Engineer: The site's most distinctive residue is a histidine, the first in a His-Glu-Leu-Met-His stretch. What surrounds it?

Analyst: That stretch matches the zinc-binding motif of many metallopeptidases, and the target is a putative phage metallopeptidase domain-containing protein from Archaea. Around it lie an exposed strand, a nonpolar patch and several polar loops.

Engineer: Here are the two chains.

Target: MPIKYEGAEDIMARLVDIATAINMVHVRFSGVYAFRSRGSGSRGTIARCHALSKIWQKALGIKAVYIIEVISERFDRMSREEQDKVLIHELMHIPKSFGGGFIHHNLVNERNVNKLYTLYKQNQKMKSI

Starting design, a 63-residue minibinder: MSLESKKEAIIALAVAMAAGHEEIDKLRDAGKLEAAKELYQKLGFSNTYSYRPDGKDIPSEEQ

Structure prediction before any mutation:
Amino acid sequence: MPIKYEGAEDIMARLVDIATAINMVHVRFSGVYAFRSRGSGSRGTIARCHALSKIWQKALGIKAVYIIEVISERFDRMSREEQDKVLIHELMHIPKSFGGGFIHHNLVNERNVNKLYTLYKQNQKMKSI
Amino acid sequence: MSLESKKEAIIALAVAMAAGHEEIDKLRDAGKLEAAKELYQKLGFSNTYSYRPDGKDIPSEEQ
């Protein structure tokens, strides 16, 4: 009945791998948290990127934080390629300032996600050679 | 603040928001996009972006 959240260390490791391979140097991984949610009734949502608002940053005495949630019921059924593209999409919302804002949808689009996915796979392949 | 305390605070925030996200997505899934947008704005969820392949997550202020 209620939504359950659990830490997703596997997703965190994938986010680090992707961001490193595509040179997203602005993503400070001490400020990124990855969670898996279970029990959602959503039929359309695959993942969410949450930012901690400034009032919460002040209340908790912490810097800006981004939380990447994957919705287990939909995300876990996707192919590895589709999952990689979802994770790239979520990372693309994080601005270079890392200040708690978001990059807009018109800059975070399927075309740009696919370009970064191609780069990710190219750089993965080069590391294995 | 310890790593455990940060994770607990983040989970508590996610739990507090979860019912709202479920209601917004119920509206989106039913095609009631204006109602979903109104609820999104009413709840102050401007700090969350949902990935939906059907594109029904786009807030109007981004346009």
């Amino acid at each position: 009945m209620p939504i359950k959240y659990e830490g997703a260390e596997d997703i965190m490791a994938r986010l680090v791998d992707i961001a490193t391979a595509i040179n997203m140097v602005h993503v400070r991984f001490s400020g990124v948290y990855a969670f898996r949610s279970r029990g959602s009734g959503s039929r359309g949502t695959i993942a969410r990127c949450h930012a901690l608002s400034k009032i919460w940053q002040k209340a908790l005495g912490i810097k800006a934080v981004y939380i990447i949630e994957v919705i287990s019921e939909r995300f876990d059924r996707m192919s590895r390629e589709e999952q990689d593209k979802v994770l790239i999409h979520e990372l693309m919302h994080i601005p270079k300032s890392f200040g708690g804002g978001f990059i807009h949808h018109n800059l975070v689009n399927e075309r740009n996600v696919n370009k970064l996915y191609t780069l990710y796979k190219q750089n993965q392949k080069m590391k294995s050679i | 603040m310890s790593l455990e305390s940060k994770k607990e605070a983040i989970i508590a925030l996610a739990v507090a928001m979860a019912a709202g996200h479920e209601e917004i997505d119920k509206l989106r899934d039913a095609g009631k996009l204006e109602a979903a947008k109104e609820l999104y704005q009413k709840l102050g969820f401007s700090n969350t972006y949902s990935y939906r392949p059907d594109g029904k997550d786009i807030p109007s202020e981004e346009q």

Analyst: Nothing here has been measured: the structures are computed, and a model predicts each effect on binding. In the starting model, the binder's helix 1 crosses the nonpolar patch and the loops, while its strand 1 pairs with the target strand around Ala47, Cys49 and Ala51. His89, the histidine you open on, touches binder Tyr51.

Engineer: Start in helix 1, with His21 to Gln. His21 packs on target Arg48. What does the mutation do?

Analyst: It is predicted to be helpful, so the working design now carries Gln21. The new side chain still packs on Arg48. Glutamine is polar and always uncharged, which may suit a positively charged neighbor, though the contacts hardly explain the gain.

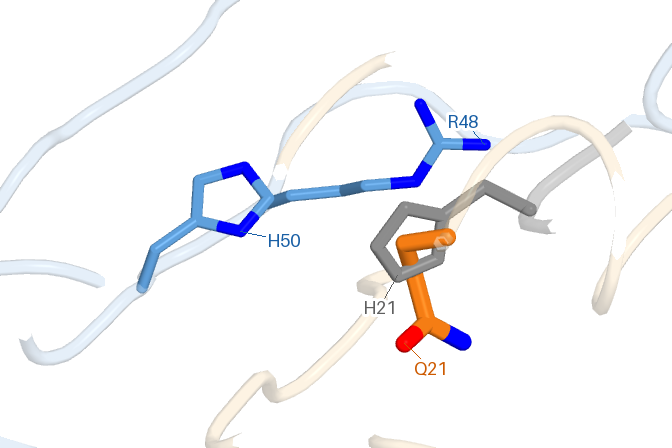
His21 to Gln, with the old side chain in gray, the new one in orange, and target residues Arg48 and His50 in blue. Each close-up shows one of several predicted models, with close polar atoms joined by dashes; the text counts only contacts that most of the models share.

Engineer: Next, a triple mutant: Val15 to Ala, Ala18 to Glu and Tyr51 to Glu. Val15 and Ala18, in helix 1, pack on target Tyr5. Tyr51, in strand 1, pairs with Ile46 and Ala47 through its backbone and packs on Ile46, Val86 and His89.

Analyst: The model expects a much weaker binder, and the working design stays as it is. No reliable placement emerges, so there are no new contacts to read. Two added negative charges where uncharged side chains pack may be the problem, but the three mutations can't be separated.

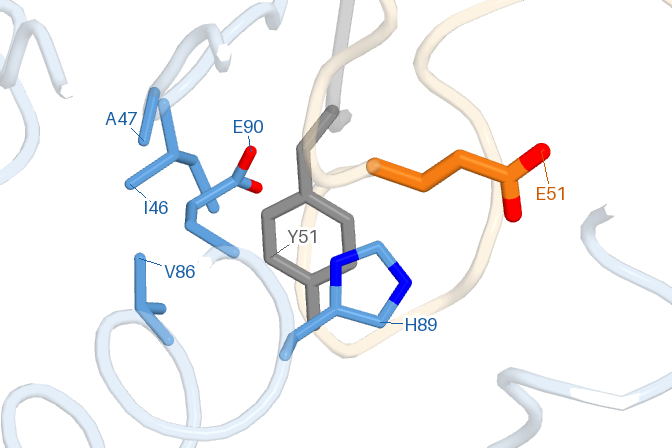
Tyr51 to Glu, with target residues Ile46, Ala47, Val86, His89 and Glu90.

Engineer: What about Leu13 to Glu, Asp25 to Tyr and Ser50 to His together? Leu13 packs on target Leu52 and Trp56, Asp25 forms a salt bridge with Arg48, and Ser50, in strand 1, hydrogen-bonds to Arg48 and packs on it.

Analyst: By the model, this mutant is far less likely to bind, and it is dropped. The predicted complex is too uncertain to show what replaces those contacts. One plausible cost is Glu13, which would set a charge against nonpolar Leu52 and Trp56.

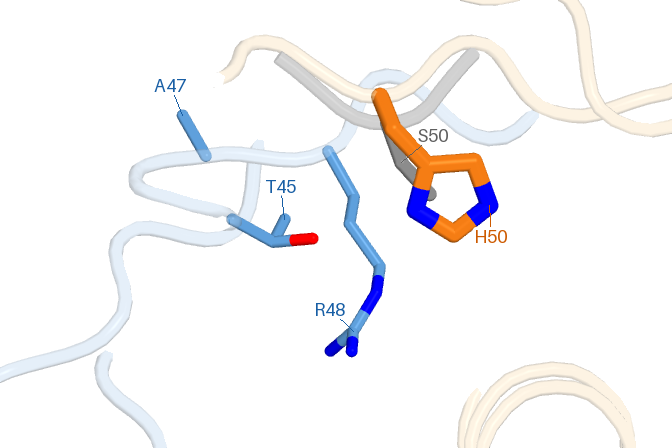
Ser50 to His, with target residues Thr45, Ala47 and Arg48.

Engineer: Now Ala18 to Lys, Glu22 to Asp and Pro53 to Ile. Ala18 packs on Tyr5. Glu22 packs on Ile3 and Ser40, hydrogen-bonds to Ser40 and to the backbone of Gly41 and Ser42, and bridges to Arg48. Pro53, in a loop, packs on Gly44 and Ile46 of the target.

Analyst: Together they are predicted to weaken binding severely, so none is kept. Again the model commits to no arrangement. Lys18 would bring a positive charge to a spot where a small nonpolar side chain meets Tyr5, a possible cause that this mutant can't isolate.

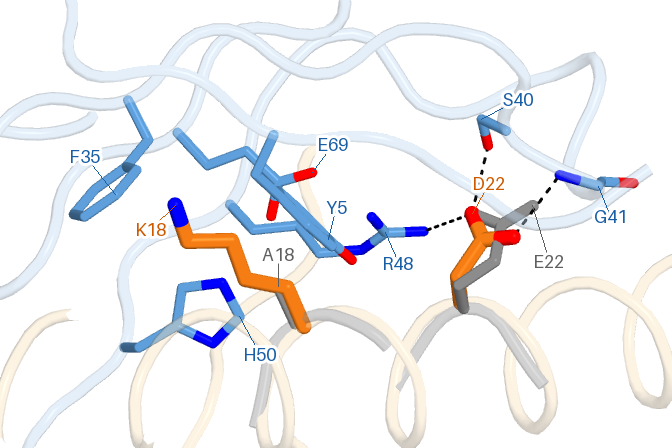
Glu22 to Asp and Ala18 to Lys, with target residues Tyr5, Phe35, Ser40, Gly41, Arg48, His50 and Glu69.

Engineer: A single mutation, then: Lys6 to Ile, near the start of helix 1. The lysine side chain hydrogen-bonds to the backbone of Leu60.

Analyst: It is predicted to be harmless, neither gain nor loss, and the working design keeps Lys6. Ile6 only grazes Leu60 and Ile62 and can't replace the hydrogen bond. That bond therefore seems to contribute little.

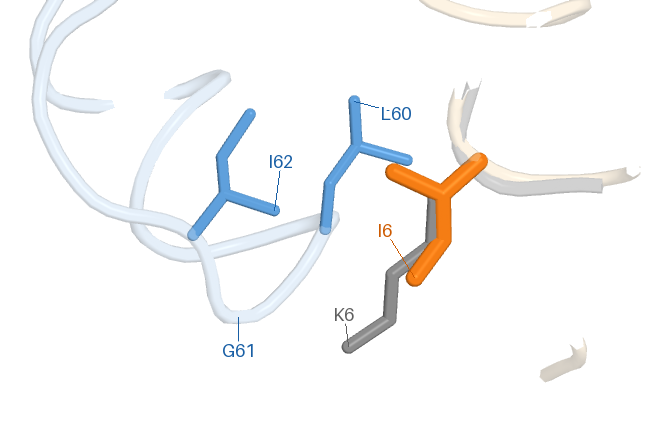
Lys6 to Ile, with target residues Leu60, Gly61 and Ile62.

Engineer: Consider Lys7 to Ala, Ala18 to Pro and Glu22 to Asp. Lys7 lightly touches Tyr33, Ala18 packs on Tyr5, and Glu22 still holds Ser40, Gly41, Ser42 and Arg48.

Analyst: Expect a much weaker binder, according to the model; the working design is unchanged. Its placement on the target is unclear, leaving no contacts to compare. Proline within a helix usually disrupts it, so Pro18 is a reasonable suspect, though not a proven one.

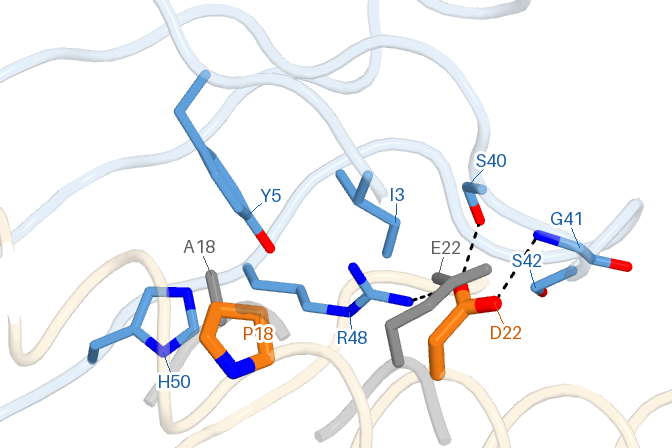
Glu22 to Asp and Ala18 to Pro, with target residues Ile3, Tyr5, Ser40, Gly41, Ser42, Arg48 and His50.

Engineer: How does Ala19 to Gly fare alone? Ala19 packs on Tyr5 and makes a hydrogen bond to it through its own backbone.

Analyst: Badly: this one small change is predicted to be very harmful, and Ala19 stays. The model finds no dependable pose. Glycine makes helices more flexible, which probably matters here, and the blame falls on this mutation because nothing else changes.

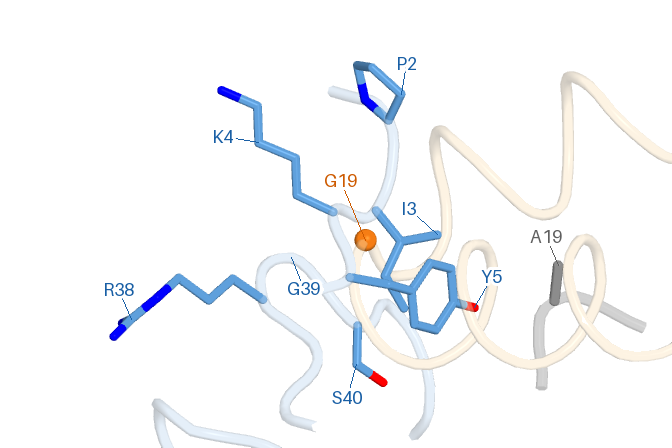
Ala19 to Gly, laid onto the earlier design's pose, with target residues Pro2, Ile3, Lys4, Tyr5, Arg38, Gly39 and Ser40.

Engineer: Try Leu13 to Phe, Thr48 to Asn and Glu62 to Arg. Leu13 packs on Leu52 and Trp56. Binder Thr48, in strand 1, packs on target Arg48 and His50 and hydrogen-bonds to His50. Glu62, near the chain's end, has no steady contact.

Analyst: The mutant is far less likely to bind, by the model, and is set aside. Phe13 keeps both of leucine's contacts, and Arg62 just reaches His105. Asn48 still packs on His50 but loses the hydrogen bond and the Arg48 contact, which may be part of the cost.

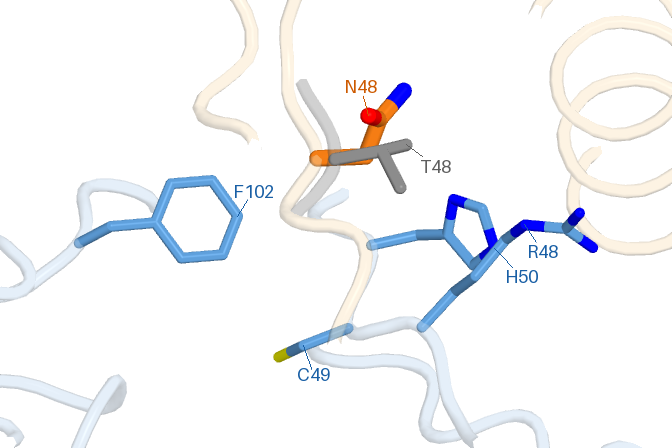
Thr48 to Asn, with target residues Arg48, Cys49, His50 and Phe102.

Engineer: And Ala18 to Met, Glu22 to Asp and Tyr51 to Leu? Ala18 packs on Tyr5, Glu22 holds the Ser40 loop and Arg48, and Tyr51 packs on Ile46, Val86 and His89.

Analyst: This combination is predicted to strengthen binding, and all three mutations join the working design. Met18 packs on Tyr5, Phe35, His50 and Glu69. Asp22 keeps the Arg48 salt bridge and the hydrogen bonds to Ser40 and Gly41, while Leu51 keeps its backbone pairing, Val86 and His89. Methionine's longer nonpolar side chain may help by covering more surface, but no mutant isolates it.

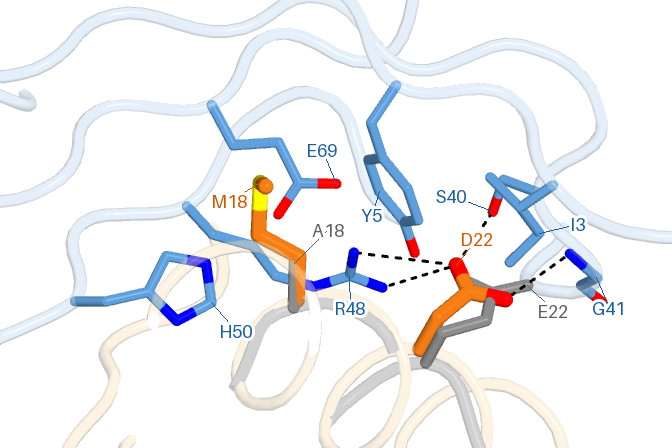
Glu22 to Asp and Ala18 to Met, with target residues Ile3, Tyr5, Ser40, Gly41, Arg48, His50 and Glu69.

Engineer: On that background, take Ala9 to Val, Val15 to Phe and Asn47 to Leu. Ala9 packs on Leu60 and Val15 on Tyr5. Asn47, in strand 1, pairs with Ala51 through its backbone, while its side chain hydrogen-bonds to the backbone of Ala51 and Gly100.

Analyst: The model expects a weaker binder, so the working design stands. Val9 still packs on Leu60, and Phe15 adds Phe35 to Tyr5. Leu47 keeps the backbone pairing and packs on Phe102, but its nonpolar side chain can't make the hydrogen bonds. Whether that loss drives the result is unresolved.

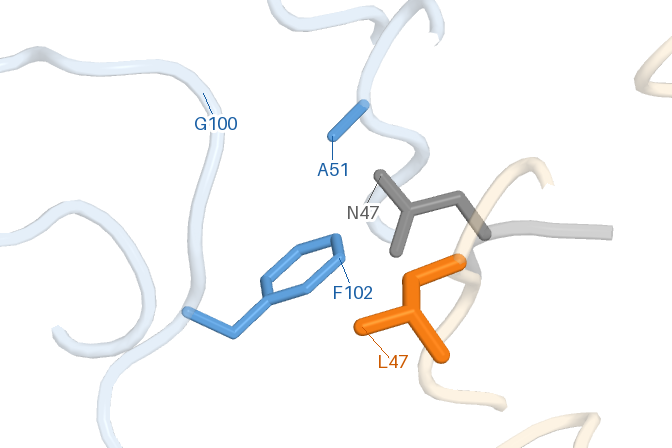
Asn47 to Leu, with target residues Ala51, Gly100 and Phe102.

Engineer: Now Asp22 to Ser, Tyr49 to Met and Arg52 to Thr. Asp22 bridges to Arg48 and bonds to Ser40 and Gly41. Tyr49, in strand 1, packs on His93, Phe102 and His105 and hydrogen-bonds to His105. Arg52 packs on Gly44.

Analyst: This mutant is predicted to weaken binding, and it is not adopted. Ser22 retains only Ser40, Met49 packs on His93, Phe102 and His104, and Thr52 makes slight contact with Gly44 and Ile46. Serine has no charge to pair with Arg48, a likely contributor among the three.

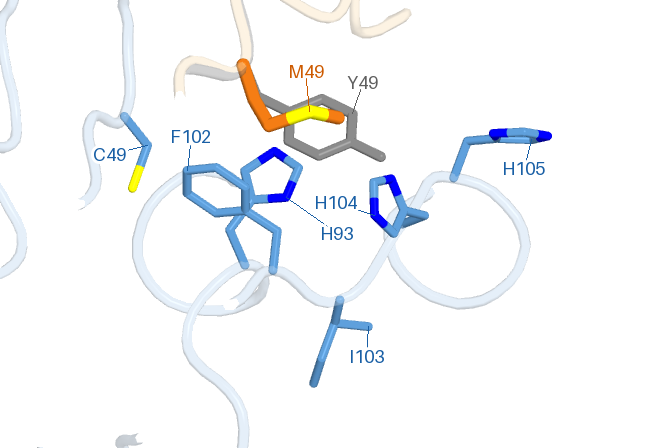
Tyr49 to Met, with target residues Cys49, His93, Phe102, Ile103, His104 and His105.

Engineer: What of Ala19 to Val, Tyr49 to Leu and Leu51 to Tyr? Ala19 contacts Tyr5, Tyr49 lies against His93, Phe102 and His105, and Leu51 against Val86 and His89.

Analyst: As a set they are predicted to be harmless, with no gain to carry forward. Val19 packs on Ile3 instead of Tyr5, and Leu49 on His93, Phe102 and His104. Tyr51 keeps Val86 and His89 and adds Ile46. Nonpolar contact persists at all three positions, which may be why little changes, though opposing effects could also cancel.

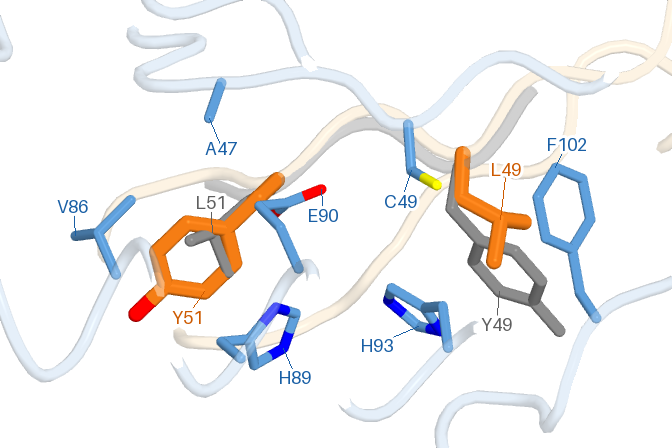
Tyr49 to Leu and Leu51 to Tyr, with target residues Ala47, Cys49, Val86, His89, Glu90, His93 and Phe102.

Engineer: Does Leu33 to Phe, in helix 2, matter? Leu33 has no steady contact with the target.

Analyst: The model sees essentially no difference, and Leu33 remains. Phe33 makes no steady contact either, which fits a position away from the interface.

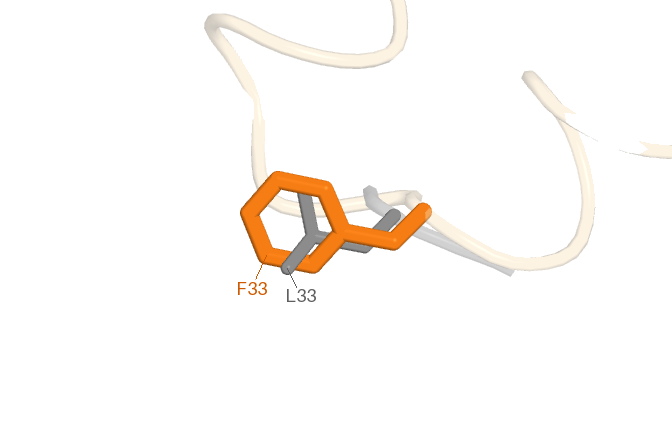
Leu33 to Phe, with no target residue close enough to be drawn.

Engineer: Then Leu13 to Met, Gln21 to Glu and Asp57 to Ile. Leu13 packs on Leu52 and Trp56, and Gln21 on Arg48. Asp57, in strand 2, hydrogen-bonds to His89 and His93 and also packs on His105.

Analyst: A much weaker binder is expected by the model, and the working design does not change. The binder shifts on the target. Met13 keeps its contacts and Glu21 gains a hydrogen bond to His50, but Ile57 touches nothing steadily. Isoleucine can't hydrogen-bond to the two histidines through its side chain, so that loss is a leading suspect.

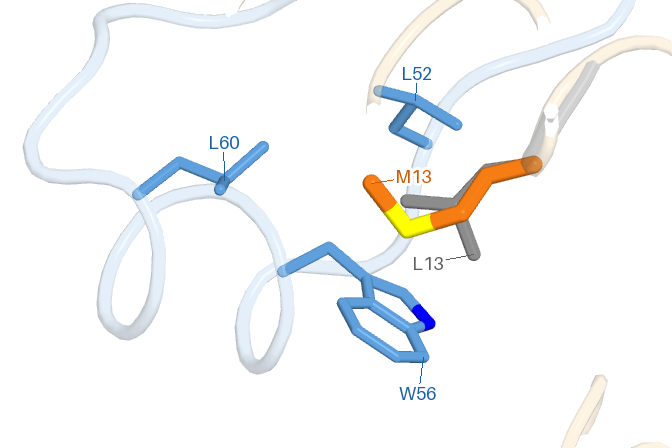
Leu13 to Met, with target residues Leu52, Trp56 and Leu60.

Engineer: Val15 to Glu, alone. Valine packs on Tyr5. Does a charge matter there?

Analyst: Apparently not: the mutation is predicted to be harmless, and Val15 is kept. Glu15 still packs on Tyr5, perhaps through the nonpolar part of its side chain.

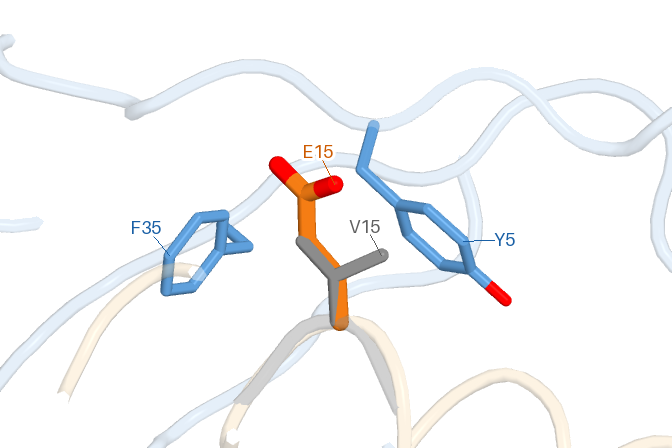
Val15 to Glu, with target residues Tyr5 and Phe35.

Engineer: Next come Asp25 to Glu, Asn47 to His and Leu51 to Tyr. Asp25 bridges to Arg48, Asn47 bonds to Ala51 and Gly100, and Leu51 packs on Val86 and His89.

Analyst: By the model, binding is about as likely as before, so the working design is retained. Glu25 keeps the salt bridge and adds hydrogen bonds to Ser42 and Thr45. His47 keeps the backbone pairing but loses the side-chain hydrogen bonds, and Tyr51 regains Ile46. Glutamate's matching charge probably explains why the salt bridge survives.

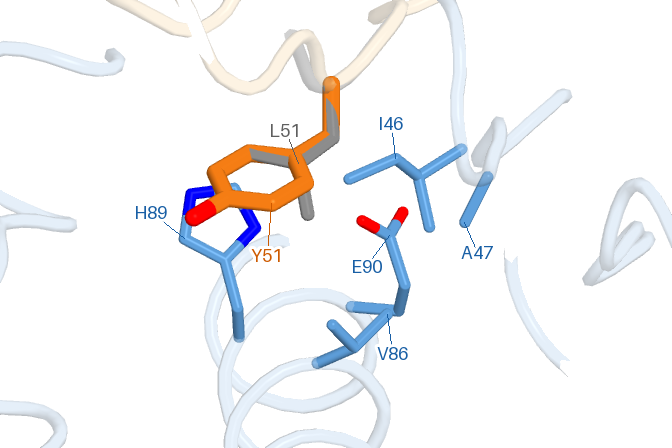
Leu51 to Tyr, with target residues Ile46, Ala47, Val86, His89 and Glu90.

Engineer: And three large aromatics: Leu13 to Trp, Val15 to Trp and Ser50 to Tyr? Leu13 packs on Leu52 and Trp56, Val15 on Tyr5, and Ser50 only brushes Thr45, Ala47 and Arg48.

Analyst: The combination is predicted to be very harmful and is rejected. Yet contacts increase: Trp13 adds Ala51 and Ile67, Trp15 adds Phe35, and Tyr50 packs on Thr45 and Arg48. Crowding by bulky side chains is a possible reason, but the contacts alone don't show it.

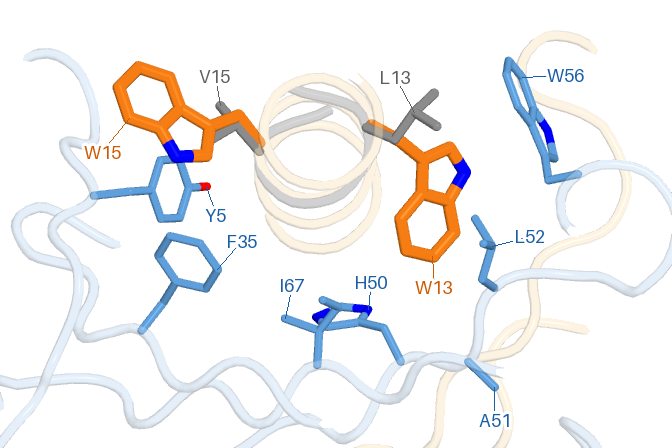
Leu13 to Trp and Val15 to Trp, with target residues Tyr5, Phe35, His50, Ala51, Leu52, Trp56 and Ile67.

Engineer: Consider Asp25 to Glu, Gly44 to Pro and Phe45 to Thr. Asp25 bridges to Arg48; Gly44 and Phe45, in the loop before strand 1, have no steady contact.

Analyst: This mutant is expected to be a stronger binder, and its mutations enter the working design. Glu25 keeps Arg48 and hydrogen-bonds to Ser42 and Thr45. Pro44 gains backbone hydrogen bonding with target Ser53 and packs on Trp56, while Thr45 barely meets Ala51 and Ser53. The new loop contacts may help, but the three mutations remain unseparated.

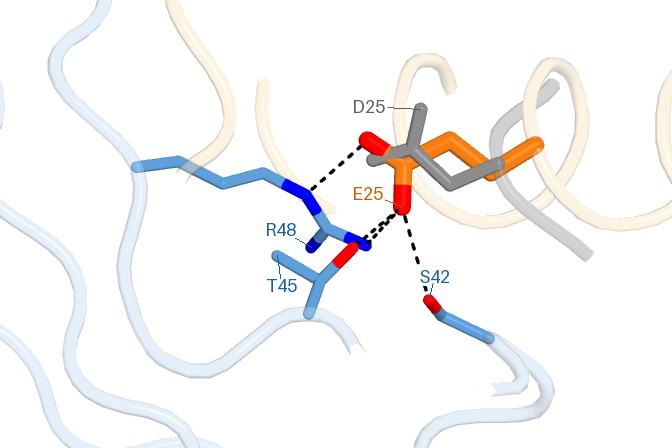
Asp25 to Glu, with target residues Ser42, Thr45 and Arg48.

Engineer: Which design is best overall?

Analyst: That last mutant, predicted to bind far better than the start. It carries Met18, Gln21, Asp22, Glu25, Pro44, Thr45 and Leu51.

Final design: MSLESKKEAIIALAVAMMAGQDEIEKLRDAGKLEAAKELYQKLPTSNTYSLRPDGKDIPSEEQ

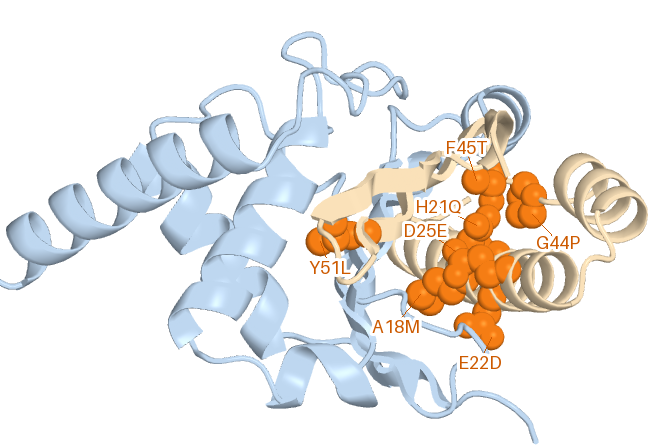
The whole final complex, with the target in pale blue, the binder in pale orange, and side chains that differ from the start as orange spheres.

Engineer: So what does this target want from a binder?

Analyst: The predictions favor a nonpolar helix face with acids beside it. Position 13 meets Leu52 and Trp56, and leucine is the safest choice: Glu, Phe, Met and Trp all appear in much weaker mutants, though never alone. Position 18 favors long, nonpolar methionine over Glu, Lys or Pro, again with companions present. Position 19 should avoid glycine, the clearest single warning. Position 15 tolerates glutamate, while its large aromatics appear only in weaker combinations.

Near Arg48, positions 22 and 25 favor acids, with Asp22 and Glu25 in the best design, and position 21 favors neutral glutamine over histidine. In strand 1, backbone pairing with the target strand is worth preserving. Position 51 accepts leucine or tyrosine against Val86 and His89, but glutamate looks risky. Asp57 is worth keeping for His89 and His93, and Pro44 for its contacts with Ser53 and Trp56, though neither is tested alone. Above all, more contacts don't guarantee stronger predicted binding.